Shaping a nanobody against a DUF5615 protein

The target is a DUF5615 domain-containing protein from Alphaproteobacteria, and the sequence used here may be just one domain of it. The site is mostly helical, with neighbouring loops and strands, and mixes leucines and alanines with polar and charged residues.

Target sequence: MRFLLDENVAKSVCDMLIENGHEAEFVRDLLPAGSADQLVAALAEAQRSILVSHDKDFRSIAPRIPDGQRAKFRSLSMLRLMCPEFAAAGRVKHCLPFIELEFAESAKRHDTRMIVEVKKAMISIYL

The binder is a nanobody of 121 residues, with three binding loops (CDR1, CDR2 and CDR3) on a supporting framework.

Starting sequence: QVQLQESGGGLVQPGGSLRLSCAASGRTDGIEAVSWFRQAPGKEREFVATAVYRIDFTFYADSVQGRFTVSRDNAKNTVYLQMNSLKPEDTAVYYCAILAKLPSGRSEKYWGQGTQVTVSS

Co-folded model of the target and the binder:
């Protein structure tokens, strides 16, 4: 899997994903400072990367996408971290086998997107 | 390594047009995204326009919407900013920033050196 990590995601999450055989990169390394959320989401869609964030979800980004362009984001995968930043690497590592399985299942759907929330003690999947 | 060169700036009258070019040289597996920024004297750098090519996504600052258009020529590894109906407030140094995919499979951000646009009667 390829992950695009938002600015507030701990480096330990990036390191853990790489150690477990995935690709991971920070938004700040790929886009200029001050880049809009719509651009971050567009890059994640274009790369087929999973956008990882504590505080962003597509419902908050979608209204700010220019008219006629929202359909370009229908395959955007997201991993939302609803846990403390200091615990995120451990939580994601614990959930990683399930996230991998769900991502593989998402590829069988017509939209090919995975939307997963990792919470303190549970995980949620959205269609 | 990738290097960017902006060109096409100059002096133009209000209501005129210019086309800026940002040419990429060096080894790339393609340009994933481009952003145009500008900086006027004594002001902070501001966003102008962006394109994300694989999904054909474009986005413009409100101040340039409808007047400026981003485009590209894949064969020349060149991206363009067409600027129409230019106003004195468009006077600035214009910069391109690209996201290029390297042969290694990693993507990296590159900045051009800037080109001056002056809109004056």

Residues are numbered sequentially along each chain, not by an antibody scheme. Every structure and outcome here is a computed prediction, and nothing comes from a laboratory measurement. Each variant makes one swap in the binder and is compared with the best design so far.

What happens with p.Leu99Asp, in CDR3? The result is a large predicted loss. Leu99 rests against the target's Leu30 and Leu43, whereas the aspartate meets Pro32 in a different binding pose. A charged group probably makes a poor partner for two oily leucines, and the starting design stays.

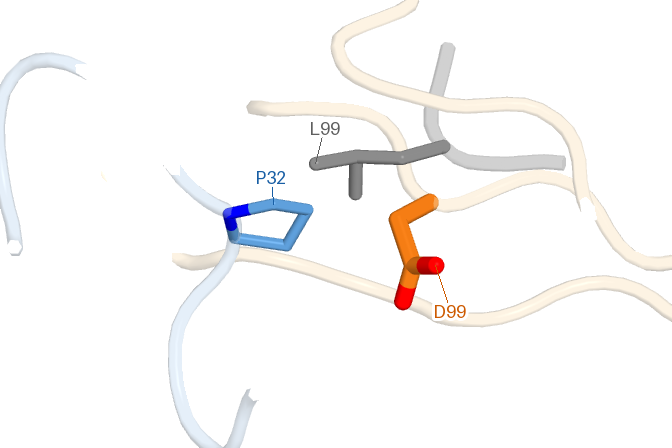
The p.Leu99Asp swap near target Pro32, with the old binder laid onto the new pose; in close-ups the old side chain is gray, the new one orange and target residues blue. Dashes in these pictures mark polar contacts in a single prediction; the discussion ignores those that don't recur across predictions.

How does p.Lys109Asn, also in CDR3, fare? It brings a predicted gain. The lysine hydrogen-bonds to the target backbone at Arg28 and Leu31 and lies against Leu30, Leu31 and Pro32, while the asparagine only grazes Leu30 and Pro32. Fewer contacts do not explain an improvement, though a long, charged side chain may be costly to fit here. Asn109 is carried forward.

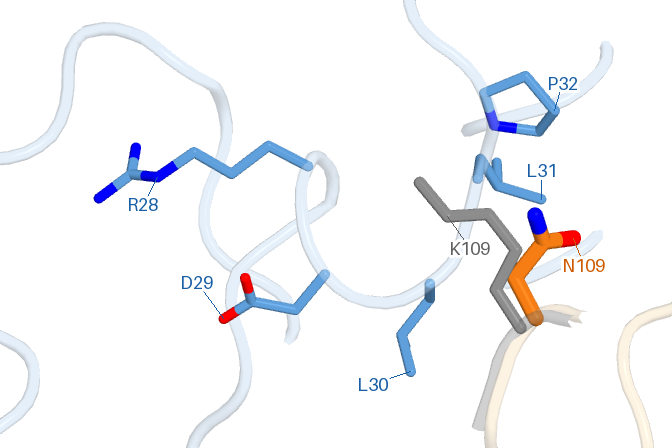
The p.Lys109Asn swap beside target Arg28 through Pro32.

What does p.Arg106Ser do in the same loop? The prediction is essentially unchanged. The arginine only brushes the target's Glu25, and the serine has no lasting contact, although the binder's Phe37 picks up target Gly34. The opposite charges apparently contribute little, and the swap is not kept.

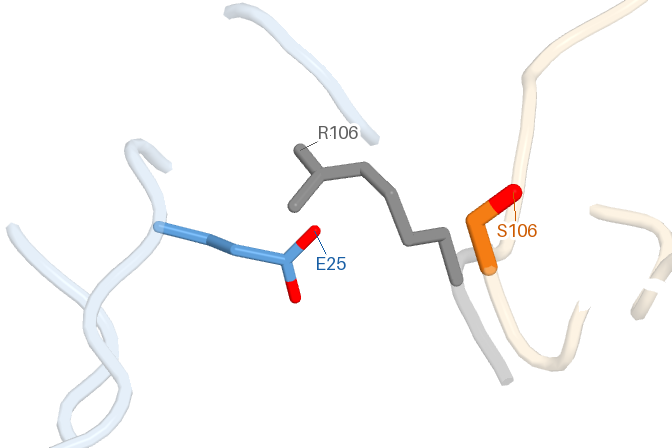
The p.Arg106Ser swap with target Glu25.

What comes of p.Ile55Val, in CDR2? A large loss is predicted. Ile55 lies along a target helix, against Ala42, Glu45 and Ala46. Valine, one carbon shorter, no longer reaches Ala42, and the binder's Phe57 loses target Pro66. New polar contacts with target Arg2 do not compensate, which suggests that a close fit on the helix matters more.

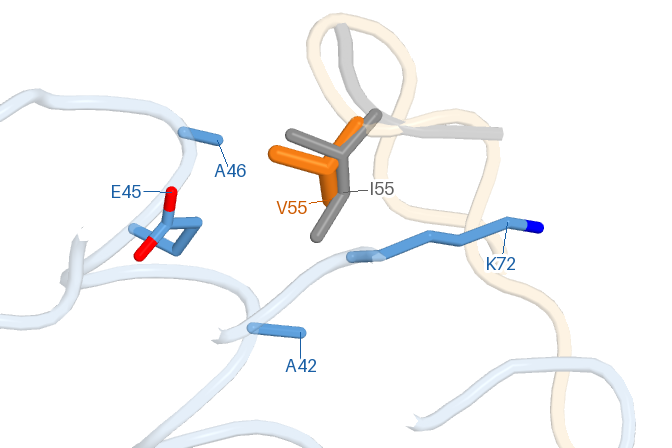
The p.Ile55Val swap with target Ala42, Glu45, Ala46 and Lys72.

And next door, what of p.Arg54Trp? It too gives a large predicted loss. Arg54 leans on the target's Ala46 and hydrogen-bonds to its backbone. With tryptophan the binder cannot be placed reliably, so there are no new contacts to read. A rigid double ring may be unable to replace a flexible hydrogen-bond donor here.

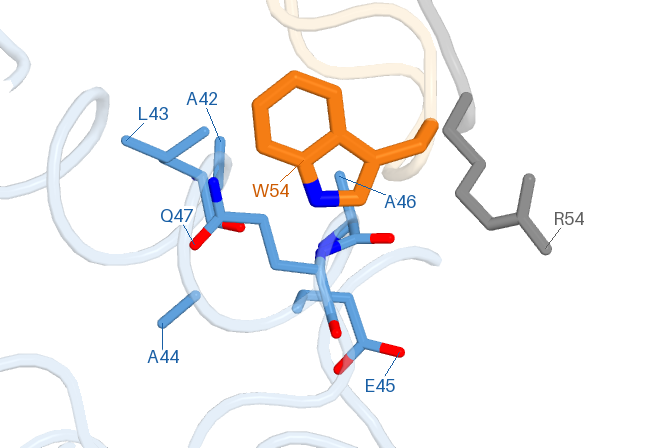
The p.Arg54Trp variant laid onto the earlier design's pose, with target Ala42 through Gln47.

Does p.Asp56Glu, in CDR2, make a difference? Predicted binding holds steady. Both residues hydrogen-bond to the target's Lys72 through their own backbone, an interaction that need not depend on side-chain length. Asp56 stays.

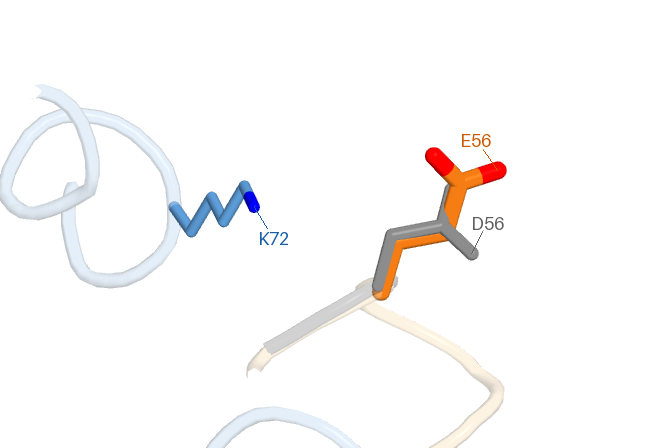
The p.Asp56Glu swap with target Lys72.

How about p.Leu99Tyr, in CDR3? The predicted loss is large. Tyrosine keeps the target's Leu30 but trades Leu43 for Gln47. The binder's Asn109 settles against Leu30, while its Ile55 loses target Ala46. The ring seems too bulky for the space that leucine fills.

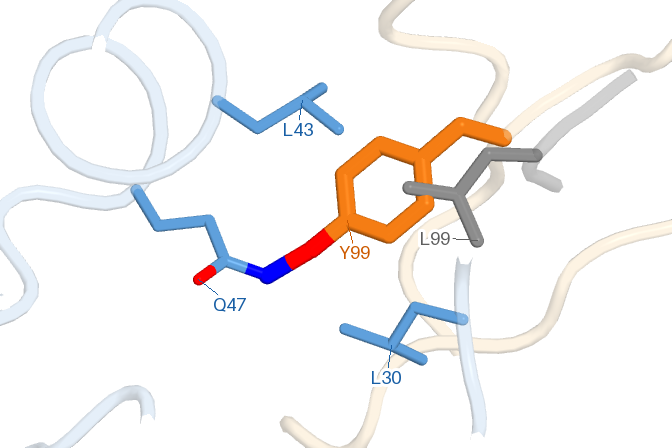
The p.Leu99Tyr swap with target Leu30, Leu43 and Gln47.

What follows from p.Asn109Arg, in CDR3? This variant shows a large predicted loss. Where asparagine touches only lightly, arginine hydrogen-bonds to the backbone of target Leu30. However, the binder's Phe57, Phe59 and Trp111 lose target Gln38, Pro66 and Pro32, respectively. Since both lysine and arginine trail asparagine, a long, positive side chain here may bond locally at the expense of the wider fit.

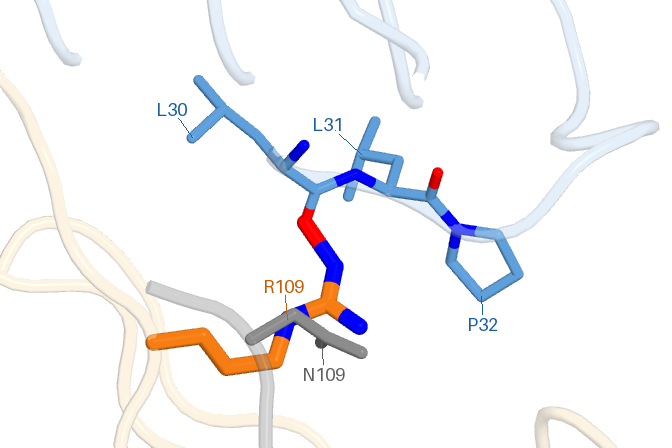
The p.Asn109Arg swap with target Leu30, Leu31 and Pro32.

What is the effect of p.Phe57Tyr, in CDR2? One added hydroxyl brings a large predicted loss. Phe57 nestles among the target's Gln38, Ala42, Pro66, Gln69 and Phe73. Tyrosine gives up Gln38 and Pro66 and meets Lys72 as the pose shifts, and the binder's Thr58 loses its hydrogen bond to target Gln69. The pocket probably has no comfortable place for a polar tip on the ring.

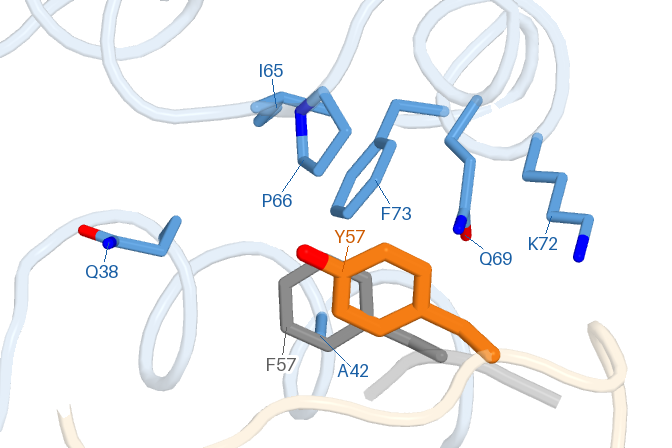
The p.Phe57Tyr swap among target Gln38, Ala42, Pro66, Gln69, Lys72 and Phe73.

Where does p.Asp56Gly, in CDR2, leave the design? The prediction stays about level. Glycine has no side chain, yet it keeps the backbone hydrogen bond to target Lys72. The aspartate's charge therefore looks dispensable, but removing it offers no advantage, and Asp56 remains.

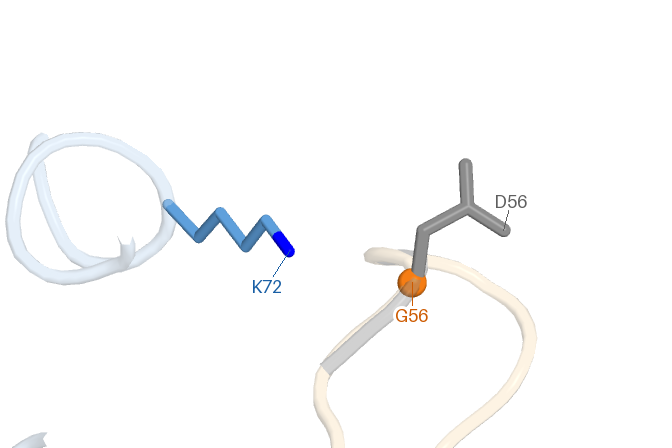
The p.Asp56Gly swap with target Lys72.

And p.Asp56Tyr, at the same position? Here there is a predicted loss. The backbone bond to target Lys72 survives, and the binder's Asn109 even gains contact with target Leu30, so the contacts do not account for it. With glutamate and glycine both tolerated, aromatic bulk is a possible cause.

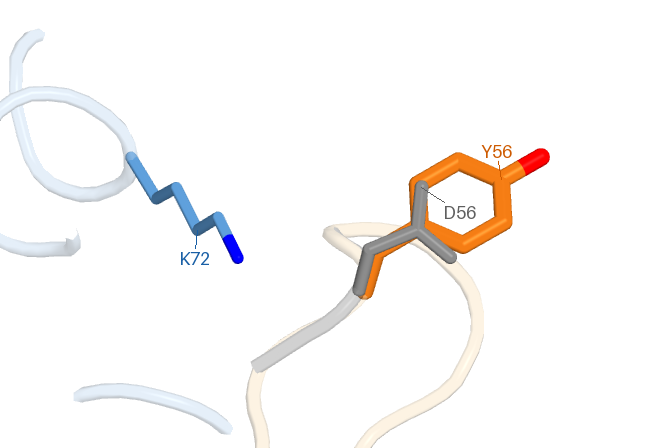
The p.Asp56Tyr swap with target Lys72.

What does p.Phe57Ser bring to CDR2? The outcome is a large predicted loss. Serine leaves the phenylalanine's whole pocket and touches only target Lys72. The pose shifts, the binder's Ile55 comes away from target Ala42 and Ala46, and its Asp56 loses the bond to Lys72. Taken with the tyrosine result, this suggests that a nonpolar ring at 57 seats the surrounding loop.

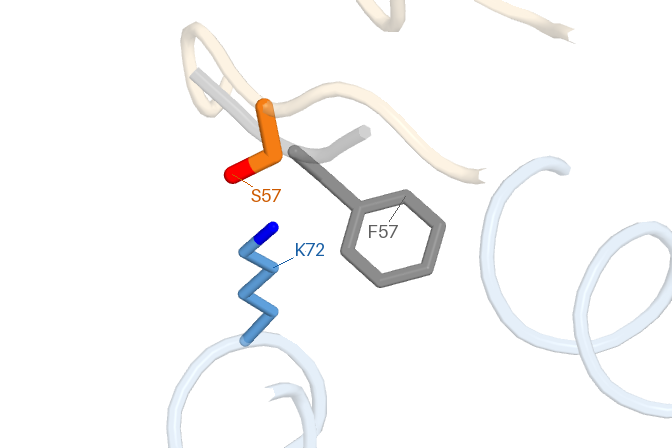
The p.Phe57Ser swap with target Lys72, the old binder laid onto the new pose.

How does the design respond to p.Ile55Tyr, in CDR2? It suffers a large predicted loss. The binder adopts a different pose, in which tyrosine leaves the isoleucine's partners, hydrogen-bonds to target Glu25 and lies against Leu30 and Gln47. As both a smaller and a larger residue fare badly, this spot appears closely matched to isoleucine.

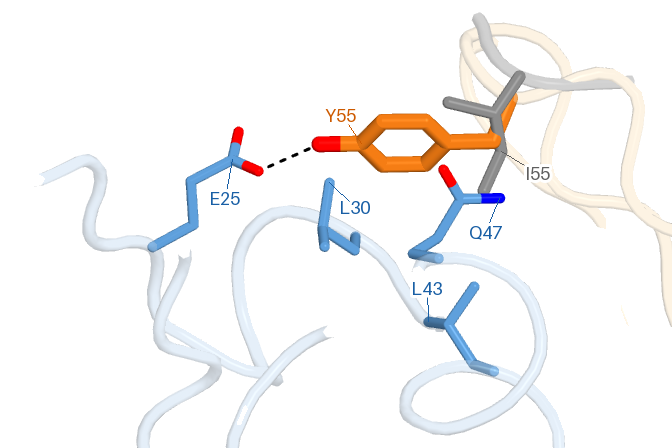
The p.Ile55Tyr swap with target Glu25, Leu30, Leu43 and Gln47, the old binder laid onto the new pose.

What happens with p.Thr50Ile, in CDR2? Again the predicted loss is large. Both side chains touch the target's Leu39, but with isoleucine the binder's Ile55, Phe57 and Thr58 lose their contacts with target Ala46, Pro66 and Gln69, respectively. A salt bridge from binder Glu32 to target Arg2 does not make up for this. The extra bulk may prop the loop away from the surface.

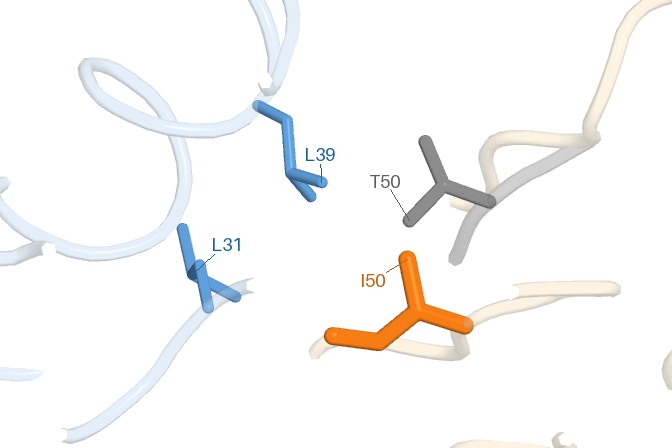
The p.Thr50Ile swap with target Leu31 and Leu39.

What about p.Thr58Ser, further along CDR2? It makes no real difference to the prediction. Either residue hydrogen-bonds to target Gln69 through its own backbone, so threonine's methyl group seems to matter little. Thr58 is retained.

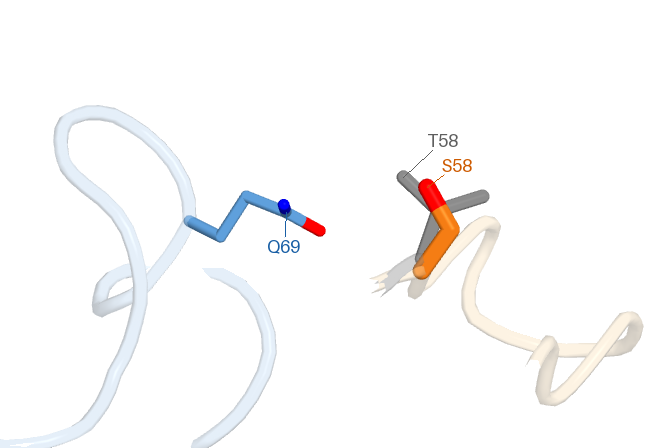
The p.Thr58Ser swap with target Gln69.

How does p.Phe59Met, in CDR2, turn out? It yields a predicted gain. Methionine touches the same target residues as phenylalanine, Gln38 and Pro66, so the contacts alone give no reason. Its flexible, nonpolar chain may follow this surface better than a flat ring. Met59 joins Asn109 in the best design so far.

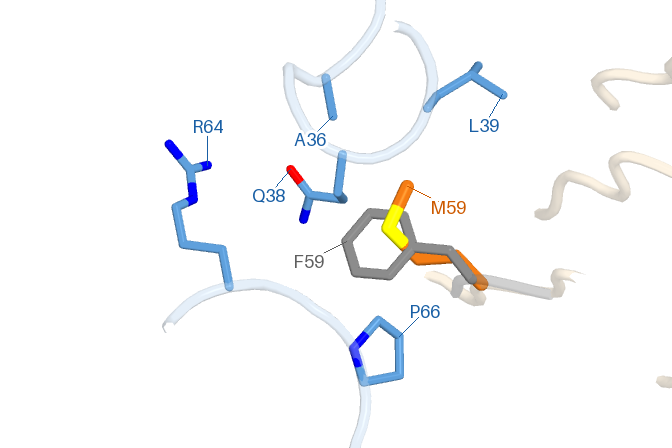
The p.Phe59Met swap with target Ala36, Gln38, Leu39, Arg64 and Pro66.

What does p.Ser107Asp do in CDR3? A large predicted loss follows. Serine skims the target's Arg2, Glu25, Leu30 and Gln47, while aspartate forms a backbone hydrogen bond to Arg2 in a shifted pose. The binder's Arg54 and Ile55 no longer rest on target Ala46, and its Phe57 loses Pro66. The new charge may draw the binder toward Arg2 and unseat CDR2.

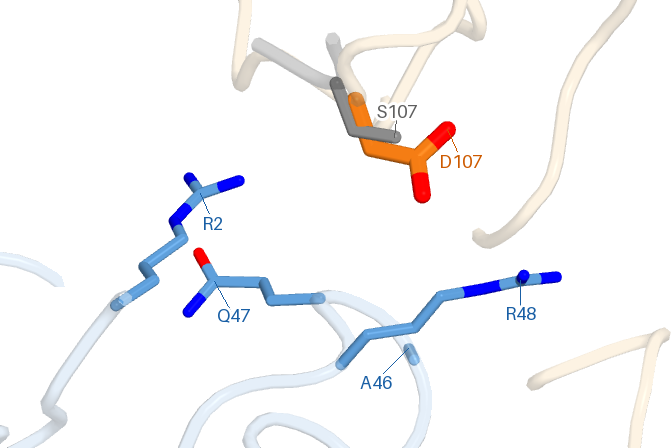
The p.Ser107Asp swap with target Arg2, Ala46, Gln47 and Arg48, the old binder laid onto the new pose.

How does p.Leu99Tyr fare in CDR3 with Met59 now present? It is once more a large predicted loss. This time the pose shifts, and tyrosine abandons target Leu30 and Leu43 for Ala46, Gln47 and Arg48. The binder's Ile55 loses target Ala42 and Ala46. A loss in both backgrounds strengthens the inference that the ring does not fit between the leucines.

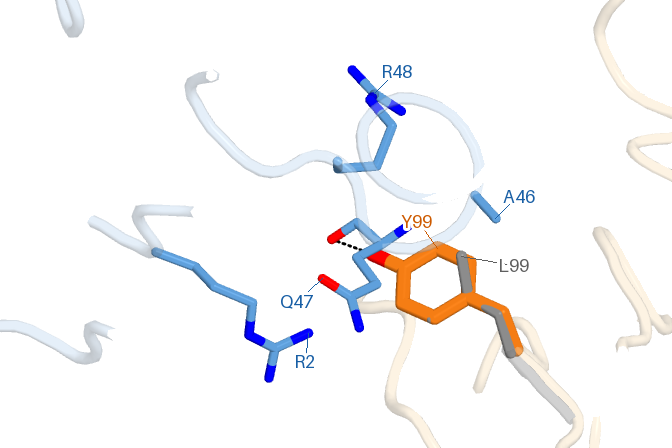
The p.Leu99Tyr swap with target Arg2, Ala46, Gln47 and Arg48, the old binder laid onto the new pose.

The best design overall is p.Phe59Met/p.Lys109Asn, with a large predicted gain over the start and a confidently modelled interface.

Final sequence: QVQLQESGGGLVQPGGSLRLSCAASGRTDGIEAVSWFRQAPGKEREFVATAVYRIDFTMYADSVQGRFTVSRDNAKNTVYLQMNSLKPEDTAVYYCAILAKLPSGRSENYWGQGTQVTVSS

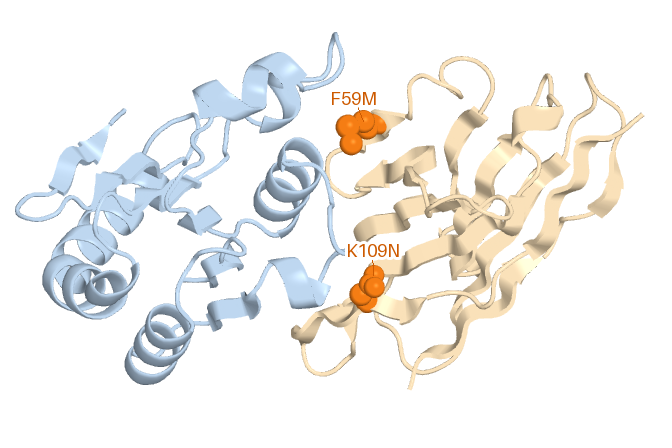
The whole final complex, with the target pale blue, the binder pale orange and the side chains that differ from the start as orange spheres.

For this target, the predictions favor a binder whose CDR2 fits closely, with Phe57 in the pocket by target Ala42, Pro66 and Phe73, and Ile55 along the helix from Ala42 to Ala46. They prefer a modest threonine at binder position 50 against target Leu39, a hydrogen-bonding arginine at 54 by target Ala46, and a flexible methionine at 59 against target Gln38 and Pro66. In CDR3, they favor leucine at 99 against target Leu30 and Leu43, and short, neutral residues at 107 and 109.

Binder positions 56 and 58 bond through their backbone and allow some variation, though tyrosine at 56 is disfavored, and 106 accepts serine. The predictions argue against resizing 55, adding a hydroxyl at 57 or removing its ring, adding bulk at 50, 54 or 99, and placing charge at 99, 107 or 109. Above all, they favor preserving the fit of CDR2 over winning a new hydrogen bond or salt bridge elsewhere.